# Nanobody design against a response regulatory domain-containing protein

The target was a response regulatory domain-containing protein from Actinomycetota.

Target sequence: MLPGHHFVTTDSADWPDLVIADISRVDPMDVADSYPEIPILGFGGHTDTAGLRRAHEAGFDQVLVKNALQERAAQVVDELIA

Starting nanobody, numbered sequentially along the chain: QVQLVESGGGLVQPGGSLRLSCAASGFTISTSNMGWYRQAPGKQRELVARFNVGGSITYADSVKGRFTISGDNAKNTVYLQMNSLKPEDTAVYYCNAKLVPPDPTEPLKHYWGQGTQVTVSS

Every structure and binding outcome described here was predicted by computation, and none was measured.

## The CDR3 loop and its neighbours

The first candidate changed the binder's Pro104 to Arg, at a CDR3 position that only grazed the target's His56 and Gln62. The mutation was predicted to diminish binding relative to the starting design. No reliable binding pose emerged, so the cause was uncertain, although a positive charge may have been unwelcome near the target's Arg53.

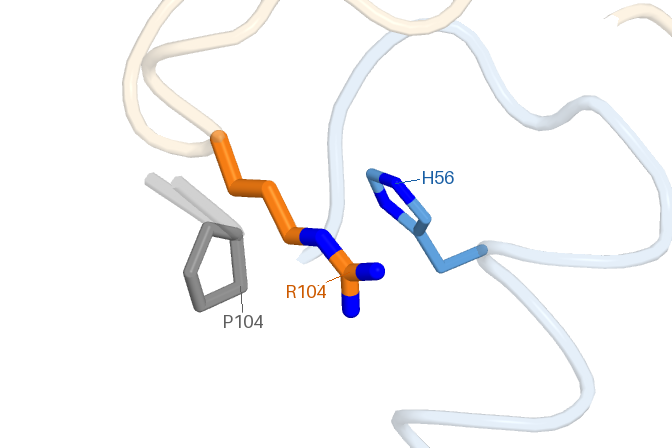
Pro104 to Arg beside the target's His56, with the old side chain in gray, the new one in orange and target residues in blue. These views use one predicted model apiece and draw its polar contacts as dashes; the description keeps to bonds found in a majority of the models.

The second candidate, also made from the starting design, combined Asn33 to Arg in CDR1, Arg50 to Tyr in CDR2 and Leu108 to Phe in CDR3. Asn33 had hydrogen-bonded to the backbone of the target's Glu57, and Arg50 had formed a salt bridge with the target's Asp33. Leu108 had lain against target residues His56, Gly59, Phe60 and Asp61, with backbone hydrogen bonds to His56 and Asp61. This was a poorer predicted binder, which could not be placed with confidence. Tyrosine cannot replace a salt bridge, but any of the mutations might have been responsible.

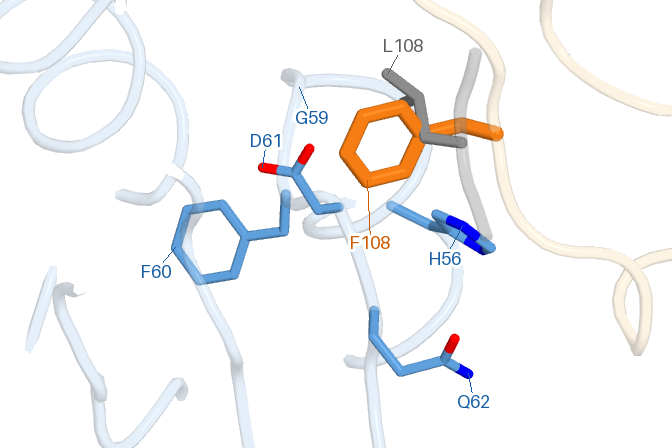
Leu108 to Phe, overlaid on the earlier pose, near the target's His56 and Gly59 to Gln62.

Next, the binder's Glu106, in only marginal contact with the target's His56 and Gln62, was shortened to Asp. The modelled interface deteriorated, leaving no dependable pose, and the starting design was kept. The contacts did not explain why so conservative a change mattered.

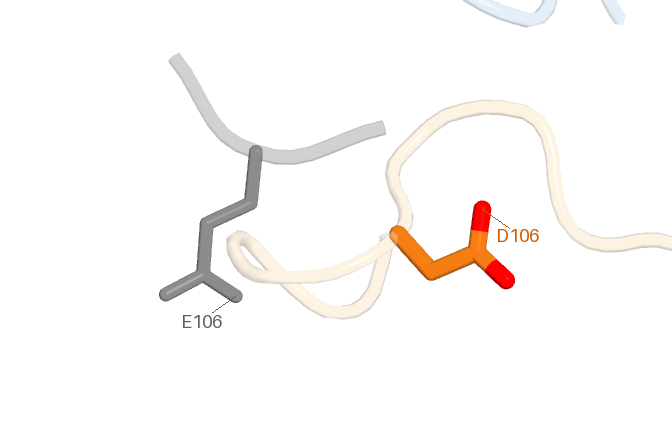
Glu106 to Asp, overlaid on the earlier pose, with no target residue near enough to be drawn.

Another candidate changed Pro104 to Asn, again replacing the proline that skimmed the target's His56 and Gln62. It was predicted to boost binding and became the best design so far. Asn104 hydrogen-bonded to the target's Arg53 and His56 and packed against Arg53 and Val63, while the backbone of the binder's Pro101 gained a hydrogen bond to Arg53. A neutral amide, able both to donate and to accept hydrogen bonds, probably suited this polar face of the target helix.

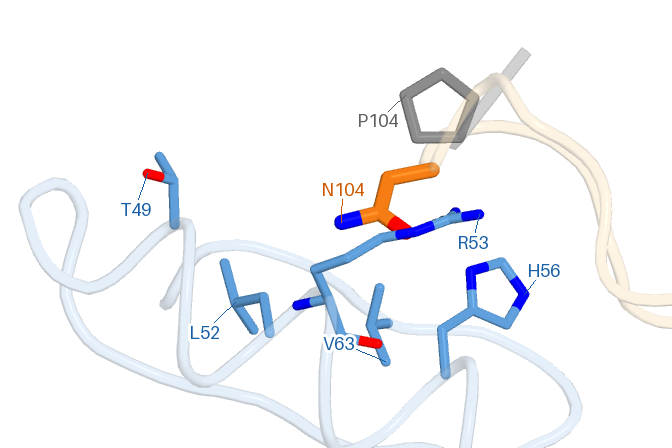
Pro104 to Asn among the target's Thr49, Leu52, Arg53, His56 and Val63.

## The surface from Arg53 to Val63

With Asn104 in place, the binder's Leu108 was changed to Asn. The leucine had covered the target's His56, Gly59, Phe60 and Asp61 and shared a backbone-to-backbone hydrogen bond with Asp61. The result was a poorer predicted binder in a shifted pose, and was set aside. Asn108 hydrogen-bonded to the target's His56 and, through its backbone, to Gln62. Asn104 exchanged its side-chain bond to His56 for a backbone one and lost its contact with Val63, and the binder's Thr105 lost a backbone bond to the target's Gln62. In this loop, the new bonds apparently did not repay the rearrangement.

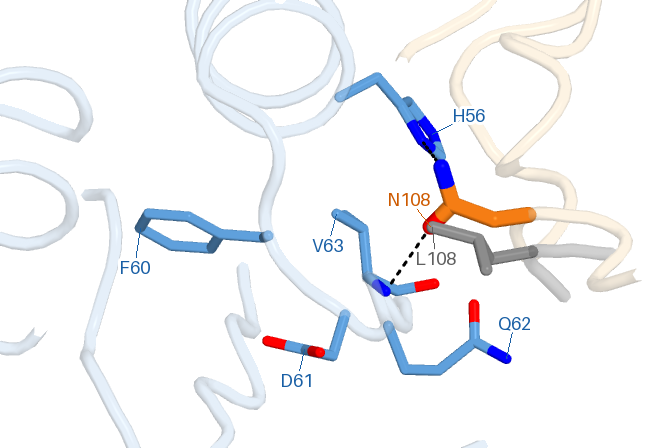
Leu108 to Asn, with the old binder overlaid on the new pose, beside the target's His56 and Phe60 to Val63.

The following candidate carried Asn52 to Phe, Pro102 to Tyr and Asn104 to Asp. Asn52, in CDR2, had rested on the target's Met29, Pro102 had brushed the target's Arg53, and Asn104 had bonded to Arg53 and His56. The modelled interface deteriorated sharply, and no credible pose was found. Aspartate lacks the amide's hydrogen-bond donor and the aromatic rings added bulk, but these possible costs could not be separated.

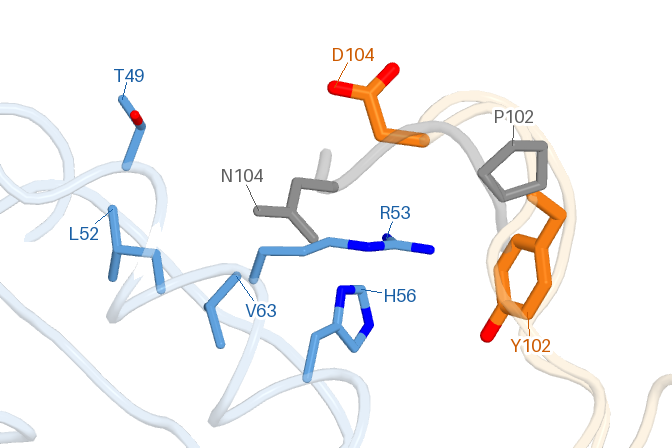
Asn104 to Asp and Pro102 to Tyr, overlaid on the earlier pose, near the target's Leu52, Arg53, His56 and Val63.

Asn104 to Pro was then paired with Glu106 to Tyr. In the best design so far, Asn104 engaged the target's Arg53, His56 and Val63, and the backbone of Glu106 bonded to His56. The pair was predicted to diminish binding greatly. Pro104 hardly reached its neighbours on the target, and Tyr106 merely preserved the backbone bond. The binder's Pro102 gained a backbone bond to Arg53, while Leu108 left the target's Phe60. Losing the asparagine's bonds probably accounted for part of the decline.

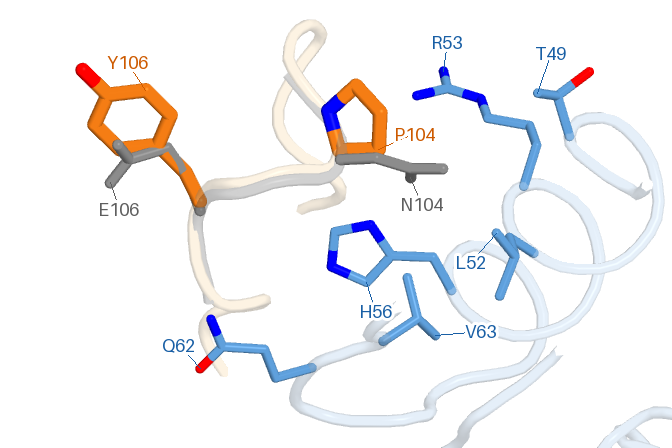
Asn104 to Pro and Glu106 to Tyr near the target's Arg53, His56, Gln62 and Val63.

A further candidate combined Pro101 to Asp with Leu108 to Met. Pro101 had packed against the target's His56 and bonded through its backbone to Arg53, while Leu108 had covered His56 and Gly59 to Asp61. It was a far poorer predicted binder, without a trustworthy pose. Both replacements are more flexible than the originals and may have loosened the loop, though neither was tested alone.

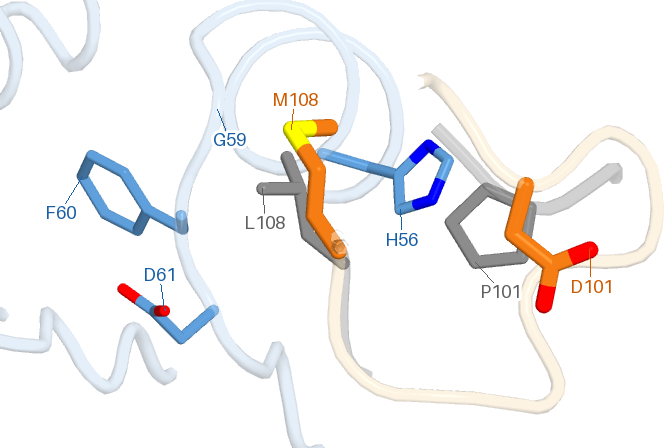
Leu108 to Met and Pro101 to Asp near the target's His56, Gly59, Phe60 and Asp61.

The binder's Pro107, which lay at the fringe of the target's His56, Asp61 and Gln62, was next changed to Ile. The modelled interface improved, and Ile107 joined Asn104 in the best design so far. The isoleucine packed against the target's Asp61 and Leu80. Its longer nonpolar side chain probably buried surface beyond the proline's reach, outweighing the loss of the binder's Val100 contact with His56 and the Thr105 backbone bond to Gln62.

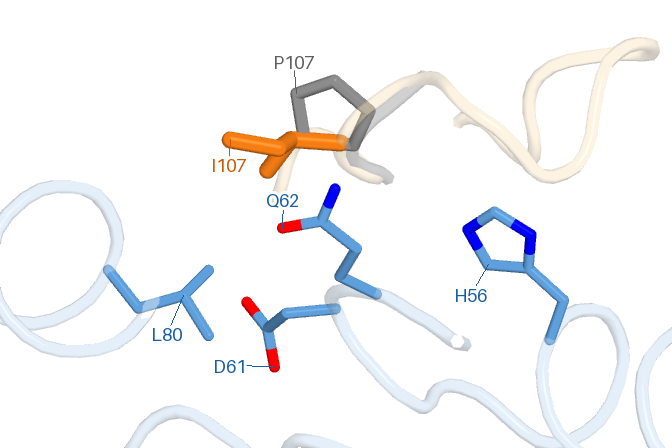
Pro107 to Ile beside the target's His56, Asp61, Gln62 and Leu80.

## The target helix and the flanking aspartates

Val100 to Ile and Asn104 to Trp were introduced together. Val100 had lain against the target's Glu57, and Asn104 had bonded to Arg53 and His56 and touched Val63. The combination was predicted to diminish binding and was not retained. Ile100 stayed on Glu57, while Trp104 spread over the target's Thr49, Leu52, Arg53, His56 and Val63 and made a backbone bond to His56. The binder's Ile107 gained contact with Gln62. However, Pro101 lost its bond to Arg53, and the binder's Asn52 and Val53 left the target's Met29 and Glu57, respectively. The broader packing apparently did not compensate for these losses and for the asparagine's side-chain bonds.

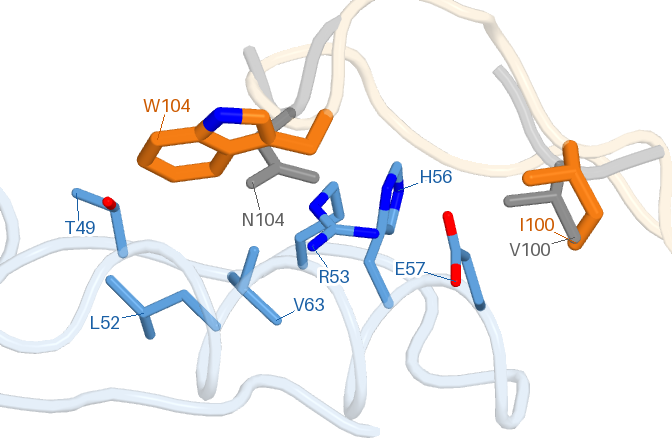
Asn104 to Trp and Val100 to Ile against the target's Thr49, Leu52, Arg53, His56, Glu57 and Val63.

The next candidate changed the binder's Arg50 to Asn and His110 to Ser. Arg50 had made the salt bridge to the target's Asp33, and His110 had hydrogen-bonded to the target's Asp61. Here the modelled interface deteriorated severely, and the binder had no well-defined position. The shorter, neutral side chains plausibly failed to reach the aspartates, although their separate contributions were unknown.

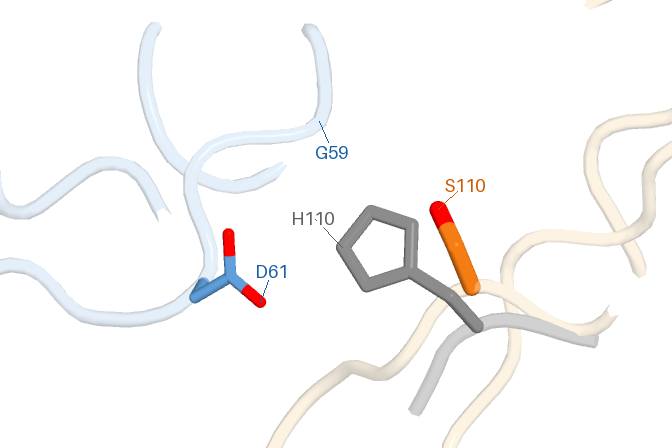
His110 to Ser, overlaid on the earlier pose, near the target's Gly59 and Asp61.

Asn104 to Trp was then made alone, replacing the side chain bonded to the target's Arg53 and His56. This candidate was a poorer predicted binder than the best design so far. Trp104 packed against the target's Leu52, His56 and Val63 and formed a backbone bond to His56, and Ile107 reached Gln62. Pro101 again lost its bond to Arg53, and Leu108 lost contact with Phe60. With the rest of this loop unchanged, the ring's packing seemed to be worth less than the polar network it displaced.

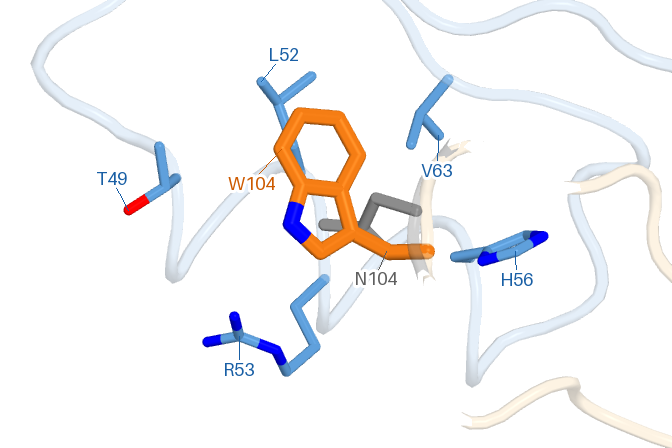
Asn104 to Trp among the target's Thr49, Leu52, Arg53, His56 and Val63.

Another candidate combined Asn104 to Pro, Ile107 to Pro and His110 to Asp. These binder positions had contacted the target's Arg53, His56 and Val63, its Asp61 and Leu80, and its Asp61, respectively. The mutations were predicted to diminish binding, and the pose moved. Pro104 settled on the target's Thr49, Leu52 and Arg53 with a backbone bond to His56, Pro107 made only glancing contact, and Asp110 found no stable partner. The binder's Asn33 switched from the backbone of Glu57 to that of His56, and Asn52 engaged the target's Ala58. Framework residues Tyr37 and Arg45 lost their packing on the target's Pro36 and Glu37. Repulsion between Asp110 and the target's Asp61 may have compounded the reversal of the earlier gains.

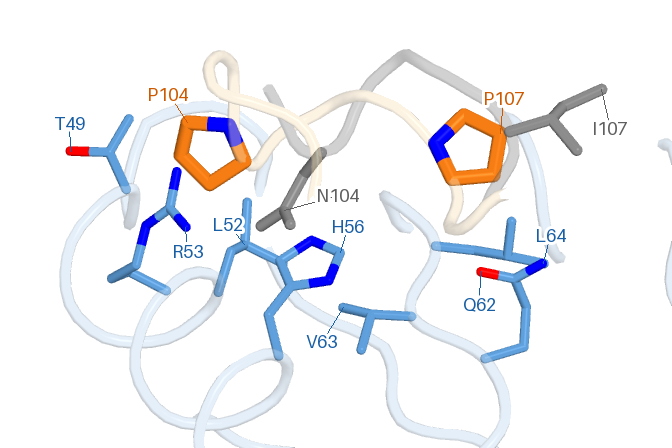
Asn104 to Pro and Ile107 to Pro, with the old binder overlaid on the new pose, near the target's Leu52, Arg53, His56 and Gln62 to Leu64.

## CDR3 around His56, and CDR2 at Met29

Pro101 to Leu, Pro102 to Thr and Ile107 to Asn formed the next candidate. Pro101 had contacted the target's Arg53 and His56, Pro102 had grazed Arg53, and Ile107 had rested on Asp61 and Leu80. It was a much poorer predicted binder, for which no convincing pose was obtained. Removing adjacent prolines may have relaxed the loop, and a polar residue at 107 may have forfeited nonpolar packing, but the effects were confounded.

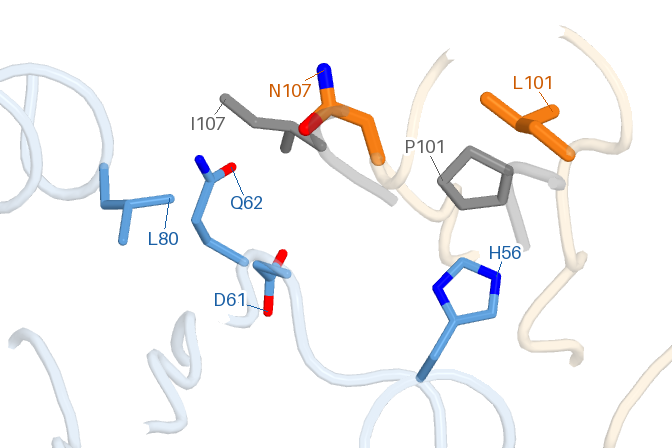
Ile107 to Asn and Pro101 to Leu near the target's His56, Asp61, Gln62 and Leu80.

The binder's Val100, which packed against the target's Glu57, was changed to Ile on its own. Predicted binding was essentially unchanged, and the best design so far kept its valine. Ile100 made the same contact, suggesting that the extra carbon found little to bury. The binder's Asn52, Val53 and Leu108 lost their packing on the target's Met29, Glu57 and Phe60, respectively, at no evident net cost.

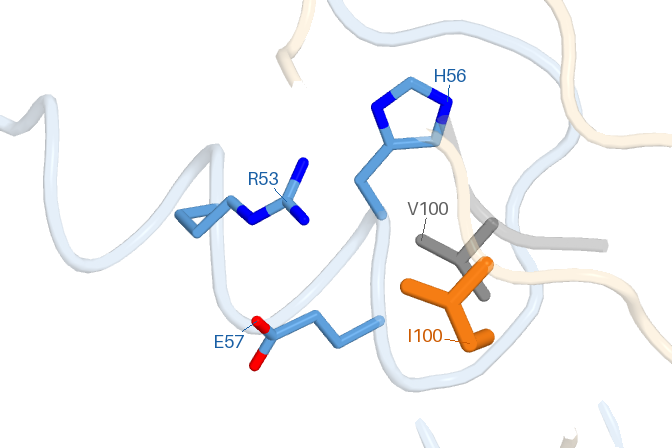
Val100 to Ile beside the target's Arg53, His56 and Glu57.

Pro101 to Glu was next combined with Asn104 to Trp, replacing residues that had both contacted the target's Arg53 and His56. The modelled interface deteriorated markedly and yielded no reliable pose. Because Trp104 alone had cost less, Glu101 probably added to the damage in this setting.

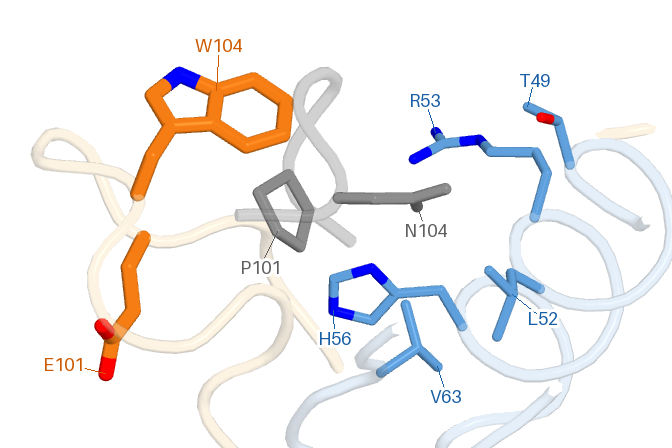
Asn104 to Trp and Pro101 to Glu, overlaid on the earlier pose, near the target's Leu52, Arg53, His56 and Val63.

The following candidate brought together Val100 to Ile, Asn104 to Trp and Leu108 to Asn. Val100 had touched the target's Glu57, Asn104 had bonded to Arg53 and His56, and Leu108 had covered His56 and Gly59 to Asp61. This combination was predicted to boost binding, and all three mutations were carried forward. Ile100 remained on Glu57, and Trp104 packed against the target's Leu52, Arg53, His56 and Val63, with a backbone bond to His56. Asn108 hydrogen-bonded to the His56 side chain and to the backbones of His56 and Phe60, while preserving the backbone pairing with Asp61.

Elsewhere in the binder, the backbone bond of Pro101 moved from Arg53 to His56, Ile107 reached Gln62, and His110 bonded to the backbone of Gly59. The Val53 contact with Glu57 and the Glu106 bond to His56 were lost. Only Asn108 distinguished this candidate from the earlier one with Ile100 and Trp104, so it made the difference here, despite having been unfavorable beside Asn104 and Pro107. The likely explanation was a division of labor, with Trp104 supplying packing and Asn108 supplying the side-chain hydrogen bonding to His56 that Asn104 had provided.

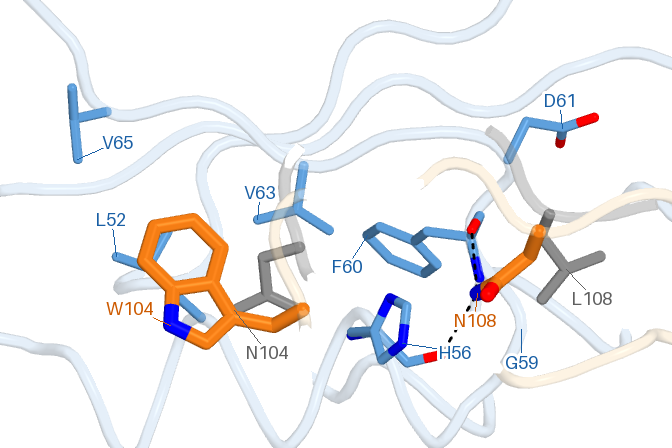
Asn104 to Trp and Leu108 to Asn against the target's Leu52, His56, Gly59, Phe60, Asp61 and Val63.

On that design, the binder's Asn52 was changed to Thr and Pro101 to Glu. Asn52 by then scarcely touched the target's Met29, and Pro101 bonded to His56 through its backbone. The candidate was a better predicted binder, and both mutations were kept. Thr52 packed against Met29, plausibly helped by its methyl group, and Glu101 retained the backbone bond without forming a salt bridge. The binder's Asn33 and Tyr37 gained hydrogen bonds to the backbones of the target's Ala58 and Asp33, respectively. Neither mutation could be credited alone, but Glu101 was evidently tolerated in this remodelled loop.

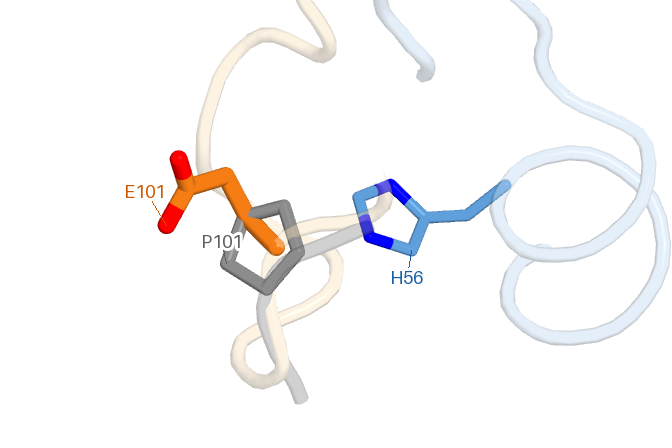
Pro101 to Glu beside the target's His56.

## The complete interface

This last candidate was the best overall. It carried Thr52, Ile100, Glu101, Trp104, Ile107 and Asn108, had a confidently modelled interface, and was a far better predicted binder than the starting design.

Final sequence: QVQLVESGGGLVQPGGSLRLSCAASGFTISTSNMGWYRQAPGKQRELVARFTVGGSITYADSVKGRFTISGDNAKNTVYLQMNSLKPEDTAVYYCNAKLIEPDWTEINKHYWGQGTQVTVSS

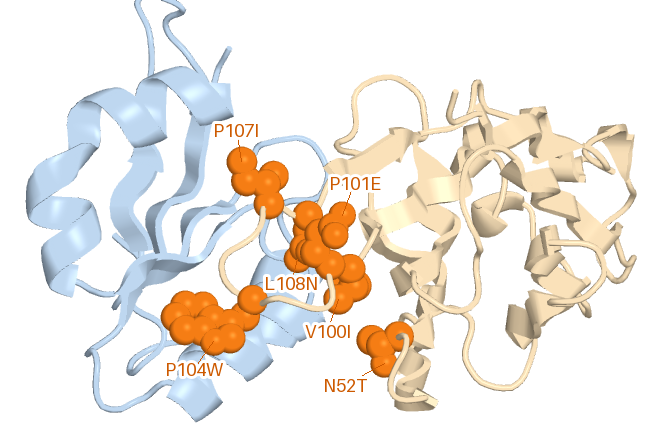
The whole final complex, with the target in pale blue, the binder in pale orange and side chains that differ from the start as orange spheres.

## What the target wants from a binder

The predictions favored a CDR3 built around the target's His56 and the adjoining Gly59 to Val63 segment, with binder positions 104 and 108 chosen as a pair. Asn104 worked with Leu108, but the preferred arrangement placed Trp104 over the target's Leu52, Arg53, His56 and Val63, with a small amide at 108 bonding to His56 and the exposed target backbone. Either of those mutations alone was unfavorable in the loop where it was tried. Binder position 107 favored nonpolar Ile over Pro, and position 100 accepted Val or Ile against the target's Glu57. Position 101 bonded through its backbone and took Glu only in the fully remodelled design, alongside Thr52 on the target's Met29.

Around this core, the favored designs retained the binder's Arg50 and Arg45 as positive partners for the target's Asp33 and Glu37. They also kept the binder's Asn33 and His110 as hydrogen-bonding side chains, and its aromatic Tyr37 and Trp112 on the target's Pro36. The predictions argued against Arg or a return to Pro at binder position 104, and against shortening Glu106 to Asp. They also disfavored every candidate that replaced Arg50, His110 or Pro102, although those mutations were only tested in combination.